The target is the hydrogenase maturation peptidase HycI from unclassified Candidatus Latescibacteria, possibly a single domain of the protein.

Target sequence: MKFIRQVGLKMLEEVSGLLKKRLKGKRFGLIGVGNSFRMDDGAGPRLIELLAGKVSFPLVDASEVPENYSSWIIKKALDVVIFVDAVGFDGEPGEVRFIPIDDLMVSASSTHRLSLHFMIKYMKQQWSGEAILIGIQPARTDLENELSPAVGESVKRLAKIFIEIDSRVQ

Starting design, an 86-residue minibinder: SGAILRLRVKVGDKTIEVEADLEEILKGPEAIFRNAAKVVMMFIDEMRKAGISEEEIERALKRIVKEPMPKLIAAAMKELRRRRAQ

Computed backbone of the complex, before any changes:
């Protein structure tokens, strides 16, 4: 118990530190990916909802069609685009990781992640920015209409991190 | 009738073929990305049916996703622009 809690807290501190460093002086936007009606699969959209009206950088709830937003990324002249999605990587429920967008194994079982991968690859031919995927490990995806406690806590903590980044980096 | 695009990849001694509907692919840029993803998923399914090991499937997919699929997407985008410029 103690080791698991310590690892989870350390991971969120590392995510916060890396985001602050990578986003400093950058024009960035946040895109939530997922289905709001399917428990932890709604983590990305829920984060967007929590941030709406509270930050100055662009936000999008892309639902399950993140590949529709290539023109938006380019038109906003973003240096960094950040996607947040529920991703099963055999971690503890609510665990947060940076996921390489080029990693086929993360994307191979999901059409929207493959679509996103192809969109980013094509877009990079005319866009010099960086795409970051933040994955949140779901507990369950077929239970209630609410986020699981662990995923809900991680979404709230990510929201605080992005609010802090907006106030300090901007 | 709509045009059918036949796509083939070699995995070891086997040739795996899938079909795609060109009219669906060329409905717009987003459709191109979605259909490229569907083609990859169809290759996965056909490789499994052919008895190809999961390890070999992973290697083939990394190759397909990294080079042939981006080239196909670029070609489809070019063709879409030609049709819309008429």
């Amino acid at each position: 118990m103690k080791f698991i809690r310590q690892v989870g807290l350390k991971m969120l501190e590392e995510v916060s530190g890396l985001l602050k460093k990578r986003l400093k002086g950058k024009r960035f936007g946040l895109i939530g990916v997922g289905n709001s009606f399917r428990m932890d699969d709604g983590a990305g959209p829920r984060l967007i909802e929590l941030l709406a009206g509270k930050v100055s950088f662009p936000l999008v709830d892309a639902s399950e069609v993140p590949e529709n937003y290539s023109s938006w990324i380019i038109k906003k002249a973003l240096d960094v685009v950040i996607f947040v999605d529920a991703v099963g990587f055999d971690g503890e429920p609510g665990e947060v990781r940076f996921i390489p967008i080029d990693d086929l194994m993360v994307s191979a079982s999901s059409t929207h992640r493959l679509s996103l991968h192809f969109m980013i690859k094509y877009m990079k031919q005319q866009w010099s920015g960086e795409a970051i995927l933040i994955g949140i490990q779901p507990a369950r995806t077929d239970l209630e209409n609410e986020l699981s406690p662990a995923v809900g806590e991680s979404v709230k903590r990510l929201a605080k991190i992005f609010i802090e980044i907006d106030s300090r980096v901007q | 009738s709509g045009a059918i695009l036949r796509l083939r990849v070699k995995v070891g001694d086997k040739t795996i073929e899938v079909e795609a509907d060109l009219e669906e692919i060329l409905k717009g840029p987003e459709a191109i990305f979605r259909n490229a993803a569907k083609v990859v998923m169809m290759f996965i399914d056909e490789m499994r049916k052919a008895g190809i090991s999961e390890e070999e499937i992973e290697r083939a997919l990394k190759r397909i996703v990294k080079e042939p699929m981006p080239k196909l997407i670029a070609a489809a985008m070019k063709e879409l622009r030609r049709r819309r410029a008429q």

The site comprises helical target residues, including Glu67, Asn68 and a stretch from Thr111 to Gln125, with adjoining loops. Helices 2 and 3 of the binder cover it, setting nonpolar side chains against the target's Leu114, Phe118, Met119 and Tyr122. All structures and effects described here are predicted, and none rests on measured binding.

## Trial 1: Position 37

The variant with glycine in place of Ala37 is predicted to bind the target better. The alanine, on helix 2, rests against the target's Thr111, Leu114, Ser115 and Phe118, which glycine only grazes. Elsewhere, binder Phe33 gains a backbone hydrogen bond to target Ser115, and binder Met41 and Ile57 reach target Ser110 and Val106, although binder Ile73 leaves target Tyr122. Removing the methyl group probably lets the helix settle closer. This variant becomes the current lead.

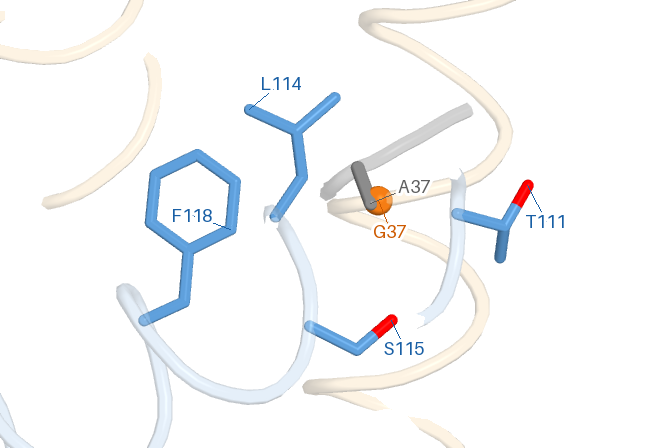
Glycine in place of Ala37 near target Thr111, Leu114, Ser115 and Phe118, with the old side chain in gray, the new residue in orange and target residues in blue. The close-ups each come from a single predicted structure, whose polar contacts are dashed; the description keeps to bonds found in a majority of the models.

## Trial 2: Position 33

Carrying leucine in place of Phe33, the modelled complex appears less stable than the current lead. Both helix 2 side chains contact the target's Glu67, Phe118, Met119 and Tyr122, but the backbone hydrogen bond to target Ser115 disappears. Leucine may fill this partly aromatic pocket less completely than a ring does. Phe33 stays.

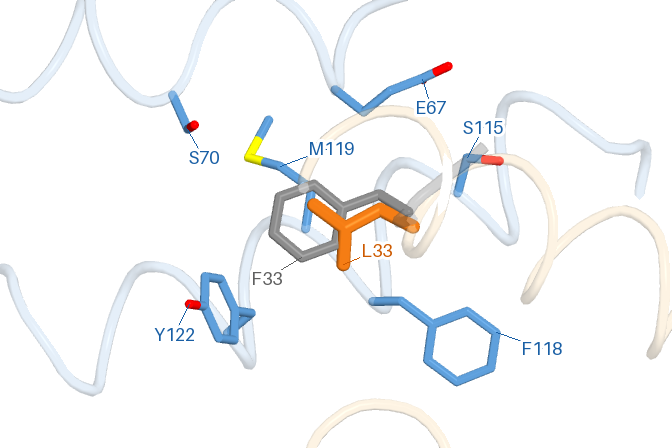
Leucine in place of Phe33, with target Glu67, Ser115, Phe118, Met119 and Tyr122.

## Trial 3: Positions 38 and 73

For predicted binding, serine in place of Lys38 with phenylalanine in place of Ile73 is strongly detrimental. In the current lead, Lys38 on helix 2 brushes target Thr111, and Ile73 on helix 3 lies against target Phe118. The variant cannot be placed reliably on the target. A larger ring might crowd Phe118, but the swaps cannot be judged separately, and neither is kept.

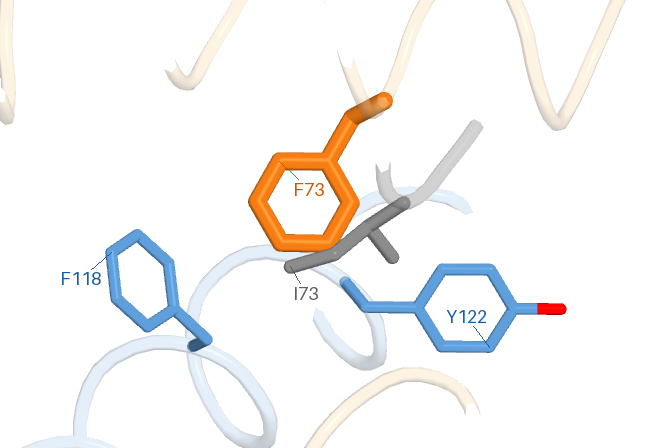
Phenylalanine in place of Ile73, with target Phe118 and Tyr122.

## Trial 4: Positions 30 and 41

The variant with glycine in place of Glu30 and histidine in place of Met41 is expected to bind about as well as the current lead. Both positions lie on helix 2, and glycine gives up most of the glutamate's contact with target Asn68. Histidine keeps methionine's contacts with target Ser110 and Leu114, loses Ser109, and hydrogen-bonds to Thr111 and the Ala108 backbone. Binder Ile73 regains target Tyr122, while binder Ile57, Glu58 and Leu61 leave target Val106. These gains and losses may cancel, and the current lead stands.

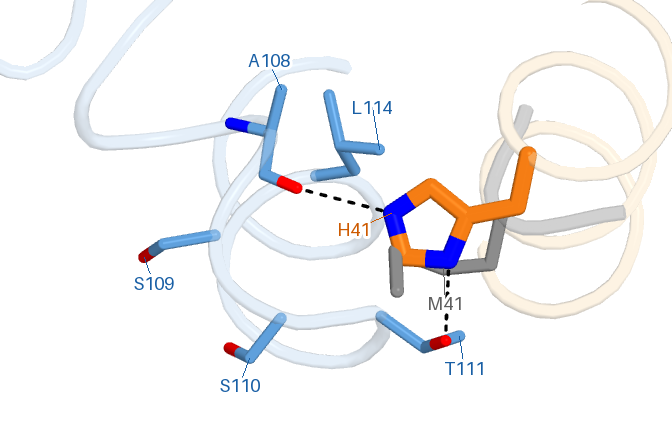
Histidine in place of Met41, with target Ala108, Ser109, Ser110, Thr111 and Leu114.

## Trial 5: Positions 33 and 40

With methionine in place of Phe33 and proline in place of Val40, the computed complex appears far less stable. Methionine retains the phenylalanine's partners and backbone hydrogen bond. Proline keeps valine's contact with target Leu114 but loses Phe118, and helix 3 loses contacts with target Leu104 and Val106. Proline lacks the amide hydrogen that helix 2 needs, making it the likelier cause, though neither swap is tested alone. Both are discarded.

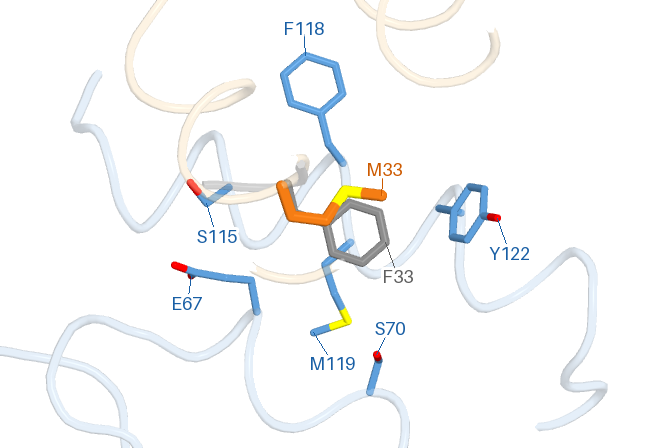
Methionine in place of Phe33, with target Glu67, Ser115, Phe118, Met119 and Tyr122.

## Trial 6: Position 30

As far as predicted binding goes, glycine in place of Glu30 is neutral on its own. The glutamate lies against target Asn68, whereas glycine only skims Glu67 and Asn68. That contact seems to contribute little, which implies that His41 in trial 4 is also roughly neutral. The current lead is unchanged.

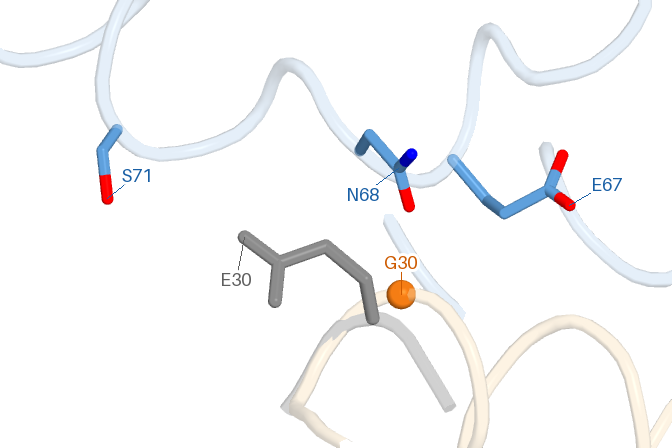
Glycine in place of Glu30, with target Glu67, Asn68 and Ser71.

## Trial 7: Positions 38 and 48

The variant with aspartate in place of Lys38 and lysine in place of Arg48 is predicted to bind worse. Aspartate turns a glancing contact with target Thr111 into a hydrogen bond, while position 48, further along helix 2, remains marginally in touch with target Val106. These contacts do not explain the loss. The charge reversal or aspartate's weak helix preference could contribute, and neither swap is retained.

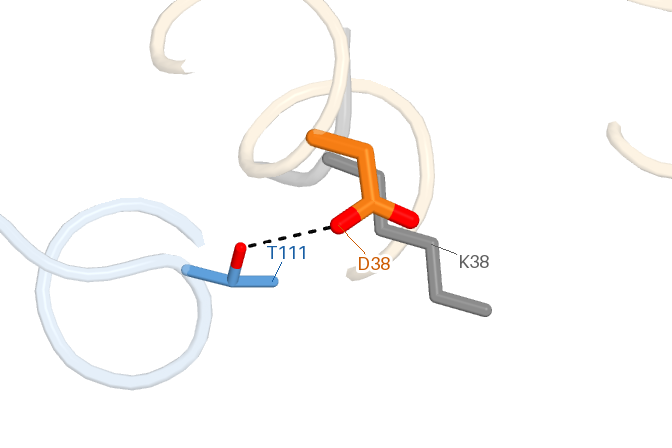
Aspartate in place of Lys38, with target Thr111.

## Trial 8: Positions 34 and 36

Carrying tryptophan in place of Arg34 and valine in place of Ala36, the modelled complex appears far less stable. The arginine on helix 2 forms a salt bridge with target Glu67 and a hydrogen bond with Asn68. Tryptophan forms neither, lying instead against target Glu67, Thr111 and His112. Valine meets target Phe118 as alanine does, but binder Phe33 loses its backbone hydrogen bond to target Ser115. Lost charge pairing and added bulk may both matter, and the pair is dropped.

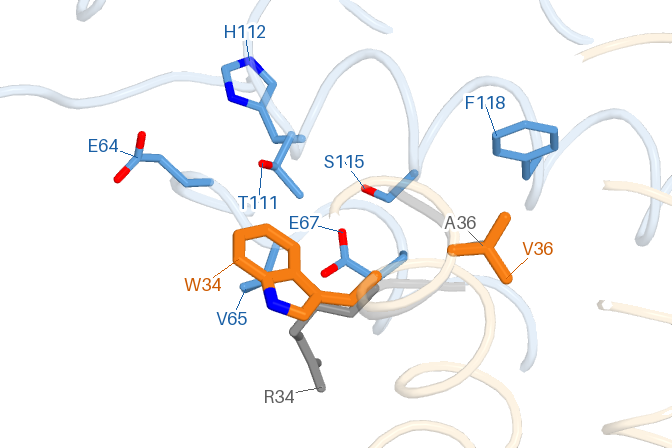
Tryptophan in place of Arg34 and valine in place of Ala36, with target Glu67, Thr111, His112, Ser115 and Phe118.

## Trial 9: Position 44

For computed binding, arginine in place of Ile44 is neutral. On helix 2, isoleucine grazes target Val106 and Ser109, and arginine grazes only Ser109. Binder Glu58 gains a hydrogen bond to the target's Ser107 backbone, while binder Ile57 and Val65 lose target Val106 and Leu104. This peripheral position probably leaves room for a long, charged side chain. The current lead keeps Ile44.

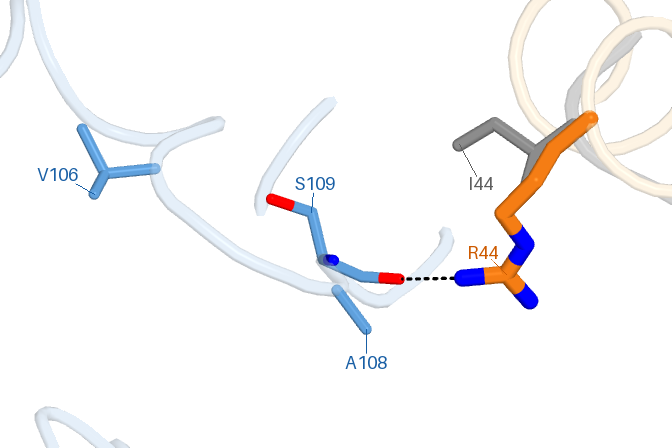
Arginine in place of Ile44, with target Val106, Ala108 and Ser109.

## Trial 10: Positions 34 and 62

The variant with tyrosine in place of Arg34 and valine in place of Lys62 is expected to bind worse. Tyrosine rests on target Thr111, abandoning the arginine's bonds to Glu67 and Asn68. On helix 3, valine loses the lysine's faint contact with target Leu104. The missing salt bridge is the more plausible cause, although the swaps are not separated. Neither is carried forward.

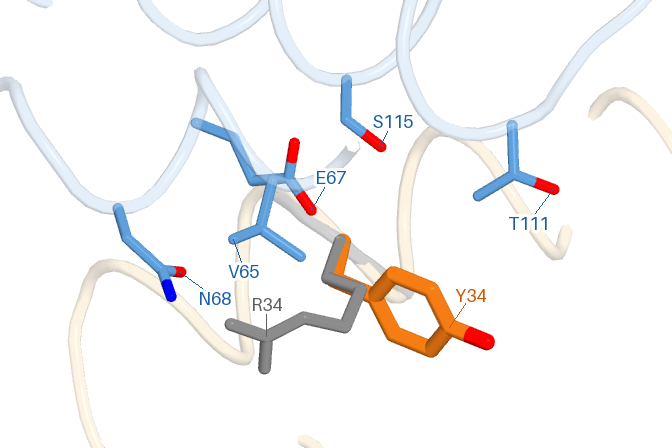
Tyrosine in place of Arg34, with target Glu67, Asn68, Thr111 and Ser115.

## Trial 11: Position 37

With serine in place of Gly37, the predicted complex appears less stable. Serine hydrogen-bonds to the target's Thr111 backbone and presses on Leu114 and Ser115, which glycine hardly reaches. However, binder Met41 loses target Ser110, and binder Ile57 and Leu61 lose target Val106. Like alanine, serine seems to hold the helix away at the expense of contacts elsewhere. Gly37 stays.

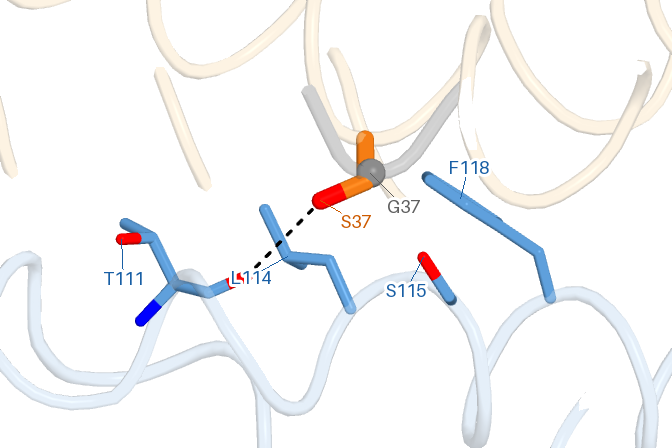
Serine in place of Gly37, with target Thr111, Leu114, Ser115 and Phe118.

## Trial 12: Position 34

As far as modelled binding goes, serine in place of Arg34 is detrimental. Serine still touches target Glu67 and gains a backbone hydrogen bond to Ser115, but the salt bridge and the bond to Asn68 are gone. Binder Ile57 also leaves target Val106. This single swap supports the inference from trials 8 and 10 that arginine's reach and positive charge matter. Arg34 is retained.

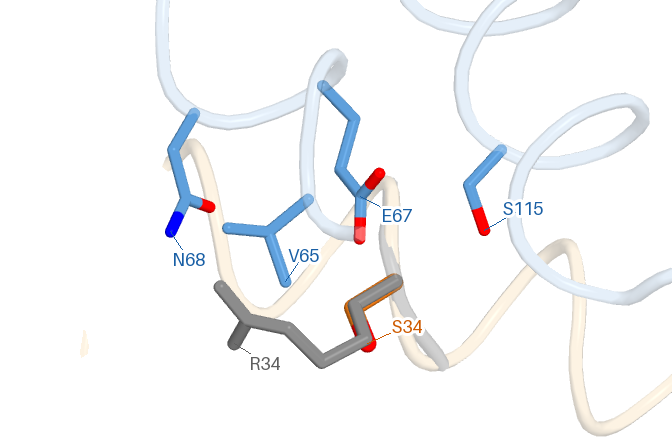
Serine in place of Arg34, with target Val65, Glu67, Asn68 and Ser115.

## Trial 13: Positions 40 and 77

The variant with arginine in place of Val40 and isoleucine in place of Met77 is predicted to bind far worse. In the current lead, Val40 sits against target Leu114 and Phe118, and Met77 on helix 3 against target Tyr122. No dependable binding arrangement emerges for the variant. Forcing a large, charged group into the nonpolar patch is a plausible cause, but isoleucine may contribute. Both swaps are discarded.

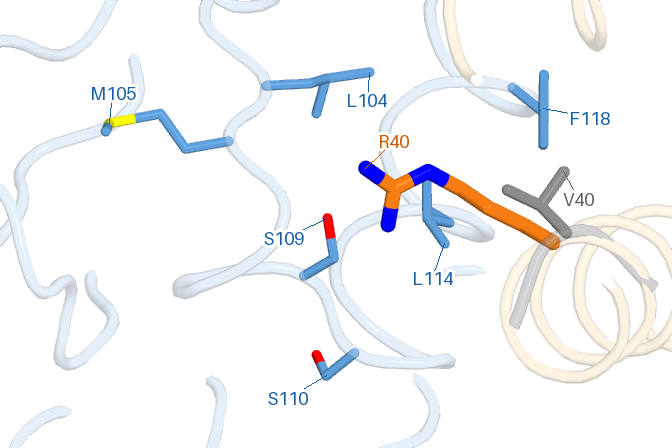
Arginine in place of Val40, laid onto the earlier design's pose, with target Ser109, Ser110, Leu114 and Phe118.

## Trial 14: Positions 33 and 37

Carrying leucine in place of Phe33 and phenylalanine in place of Gly37, the computed complex appears far less stable. Its geometry is too uncertain to assign contacts. Leucine alone costs less in trial 2, so the ring at position 37 probably adds to the damage, lacking room against target Thr111, Leu114, Ser115 and Phe118. The current lead stands.

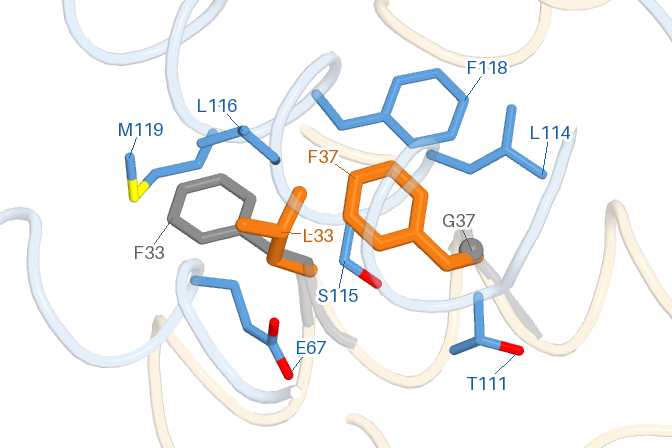
Leucine in place of Phe33 and phenylalanine in place of Gly37, laid onto the earlier design's pose, with target Glu67, Thr111, Leu114, Ser115, Phe118 and Met119.

## Trial 15: Positions 54 and 77

For predicted binding, glycine in place of Glu54 with valine in place of Met77 is detrimental. Glycine loses a slight contact with target Val106, while valine, like methionine, meets target Tyr122. These contacts explain little. Valine may cover the ring less fully, and both new residues could weaken helix 3. Neither is kept.

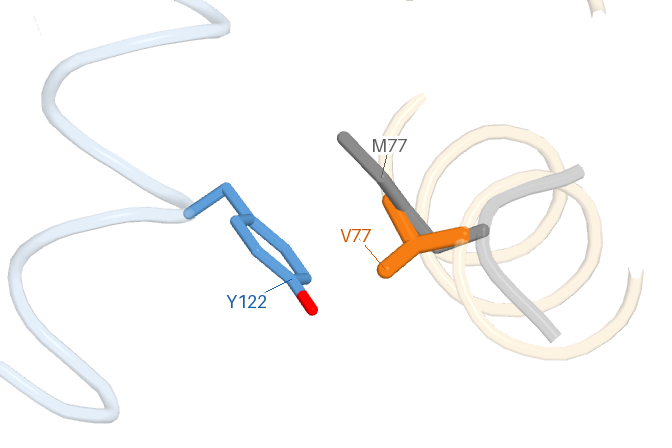
Valine in place of Met77, with target Tyr122.

## Trial 16: Positions 30 and 74

The variant with glycine in place of Glu30 and aspartate in place of Ala74 is expected to bind better. Glycine again gives up most contact with target Asn68. On helix 3, alanine has no consistent partner, whereas aspartate hydrogen-bonds to target Gln125. Binder Pro70 and Ile73 also gain contacts with target Lys121 and Tyr122, respectively. Because Gly30 alone is neutral in trial 6, the gain most likely comes from Asp74. Both swaps enter the current lead.

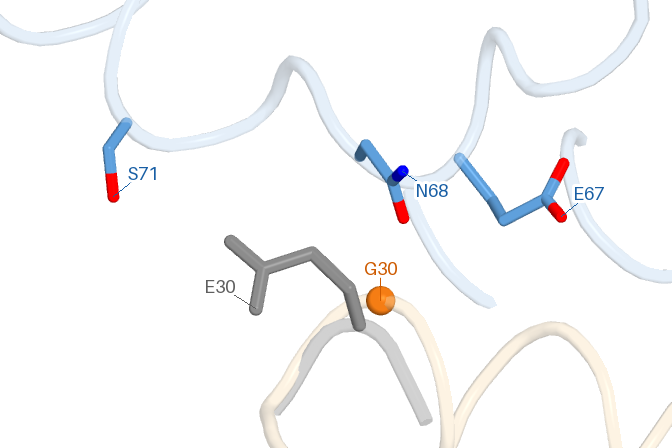
Glycine in place of Glu30, with target Glu67, Asn68 and Ser71.

## Final design

The best design is the trial 16 variant, carrying Gly30, Gly37 and Asp74. It is predicted to bind far better than the starting design, and its interface is modelled with confidence.

Final sequence: SGAILRLRVKVGDKTIEVEADLEEILKGPGAIFRNAGKVVMMFIDEMRKAGISEEEIERALKRIVKEPMPKLIDAAMKELRRRRAQ

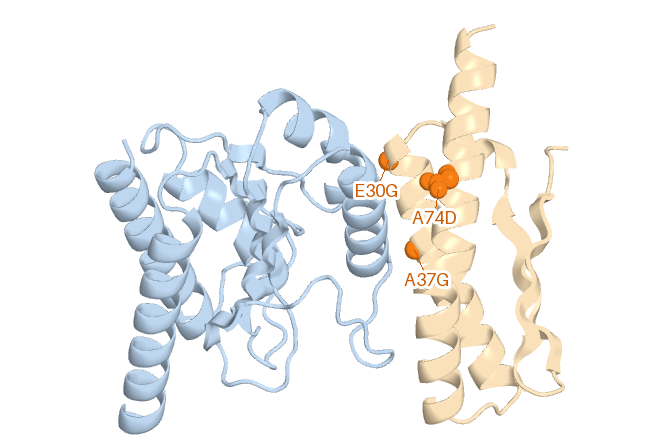
The final complex, with the target in pale blue, the binder in pale orange and the side chains that differ from the start as orange spheres.

## What the target wants

The predictions favor nonpolar coverage of the target's Leu114, Phe118 and Tyr122. Binder Phe33 is preferred over leucine there, and is accompanied by Ala36, Val40, Val65, Met69, Ile73 and Met77. At binder position 37 they favor glycine, apparently for close approach. Around this core they favor specific polar partners: binder Arg34 for target Glu67 and Asn68, and binder Asp74 for target Gln125. Binder Arg81 also hydrogen-bonds to target Tyr122, though it is never varied. Positions 30, 41 and 44 tolerate the substitutions tried.

The predictions disfavor any side chain tried at position 37 and the loss of Arg34. Paired swaps suggest, less firmly, avoiding proline or arginine at 40, extra bulk at 36 or 73, branched residues at 77 and the loss of Lys38. A new hydrogen bond does not by itself ensure better predicted binding, particularly when contacts elsewhere are lost.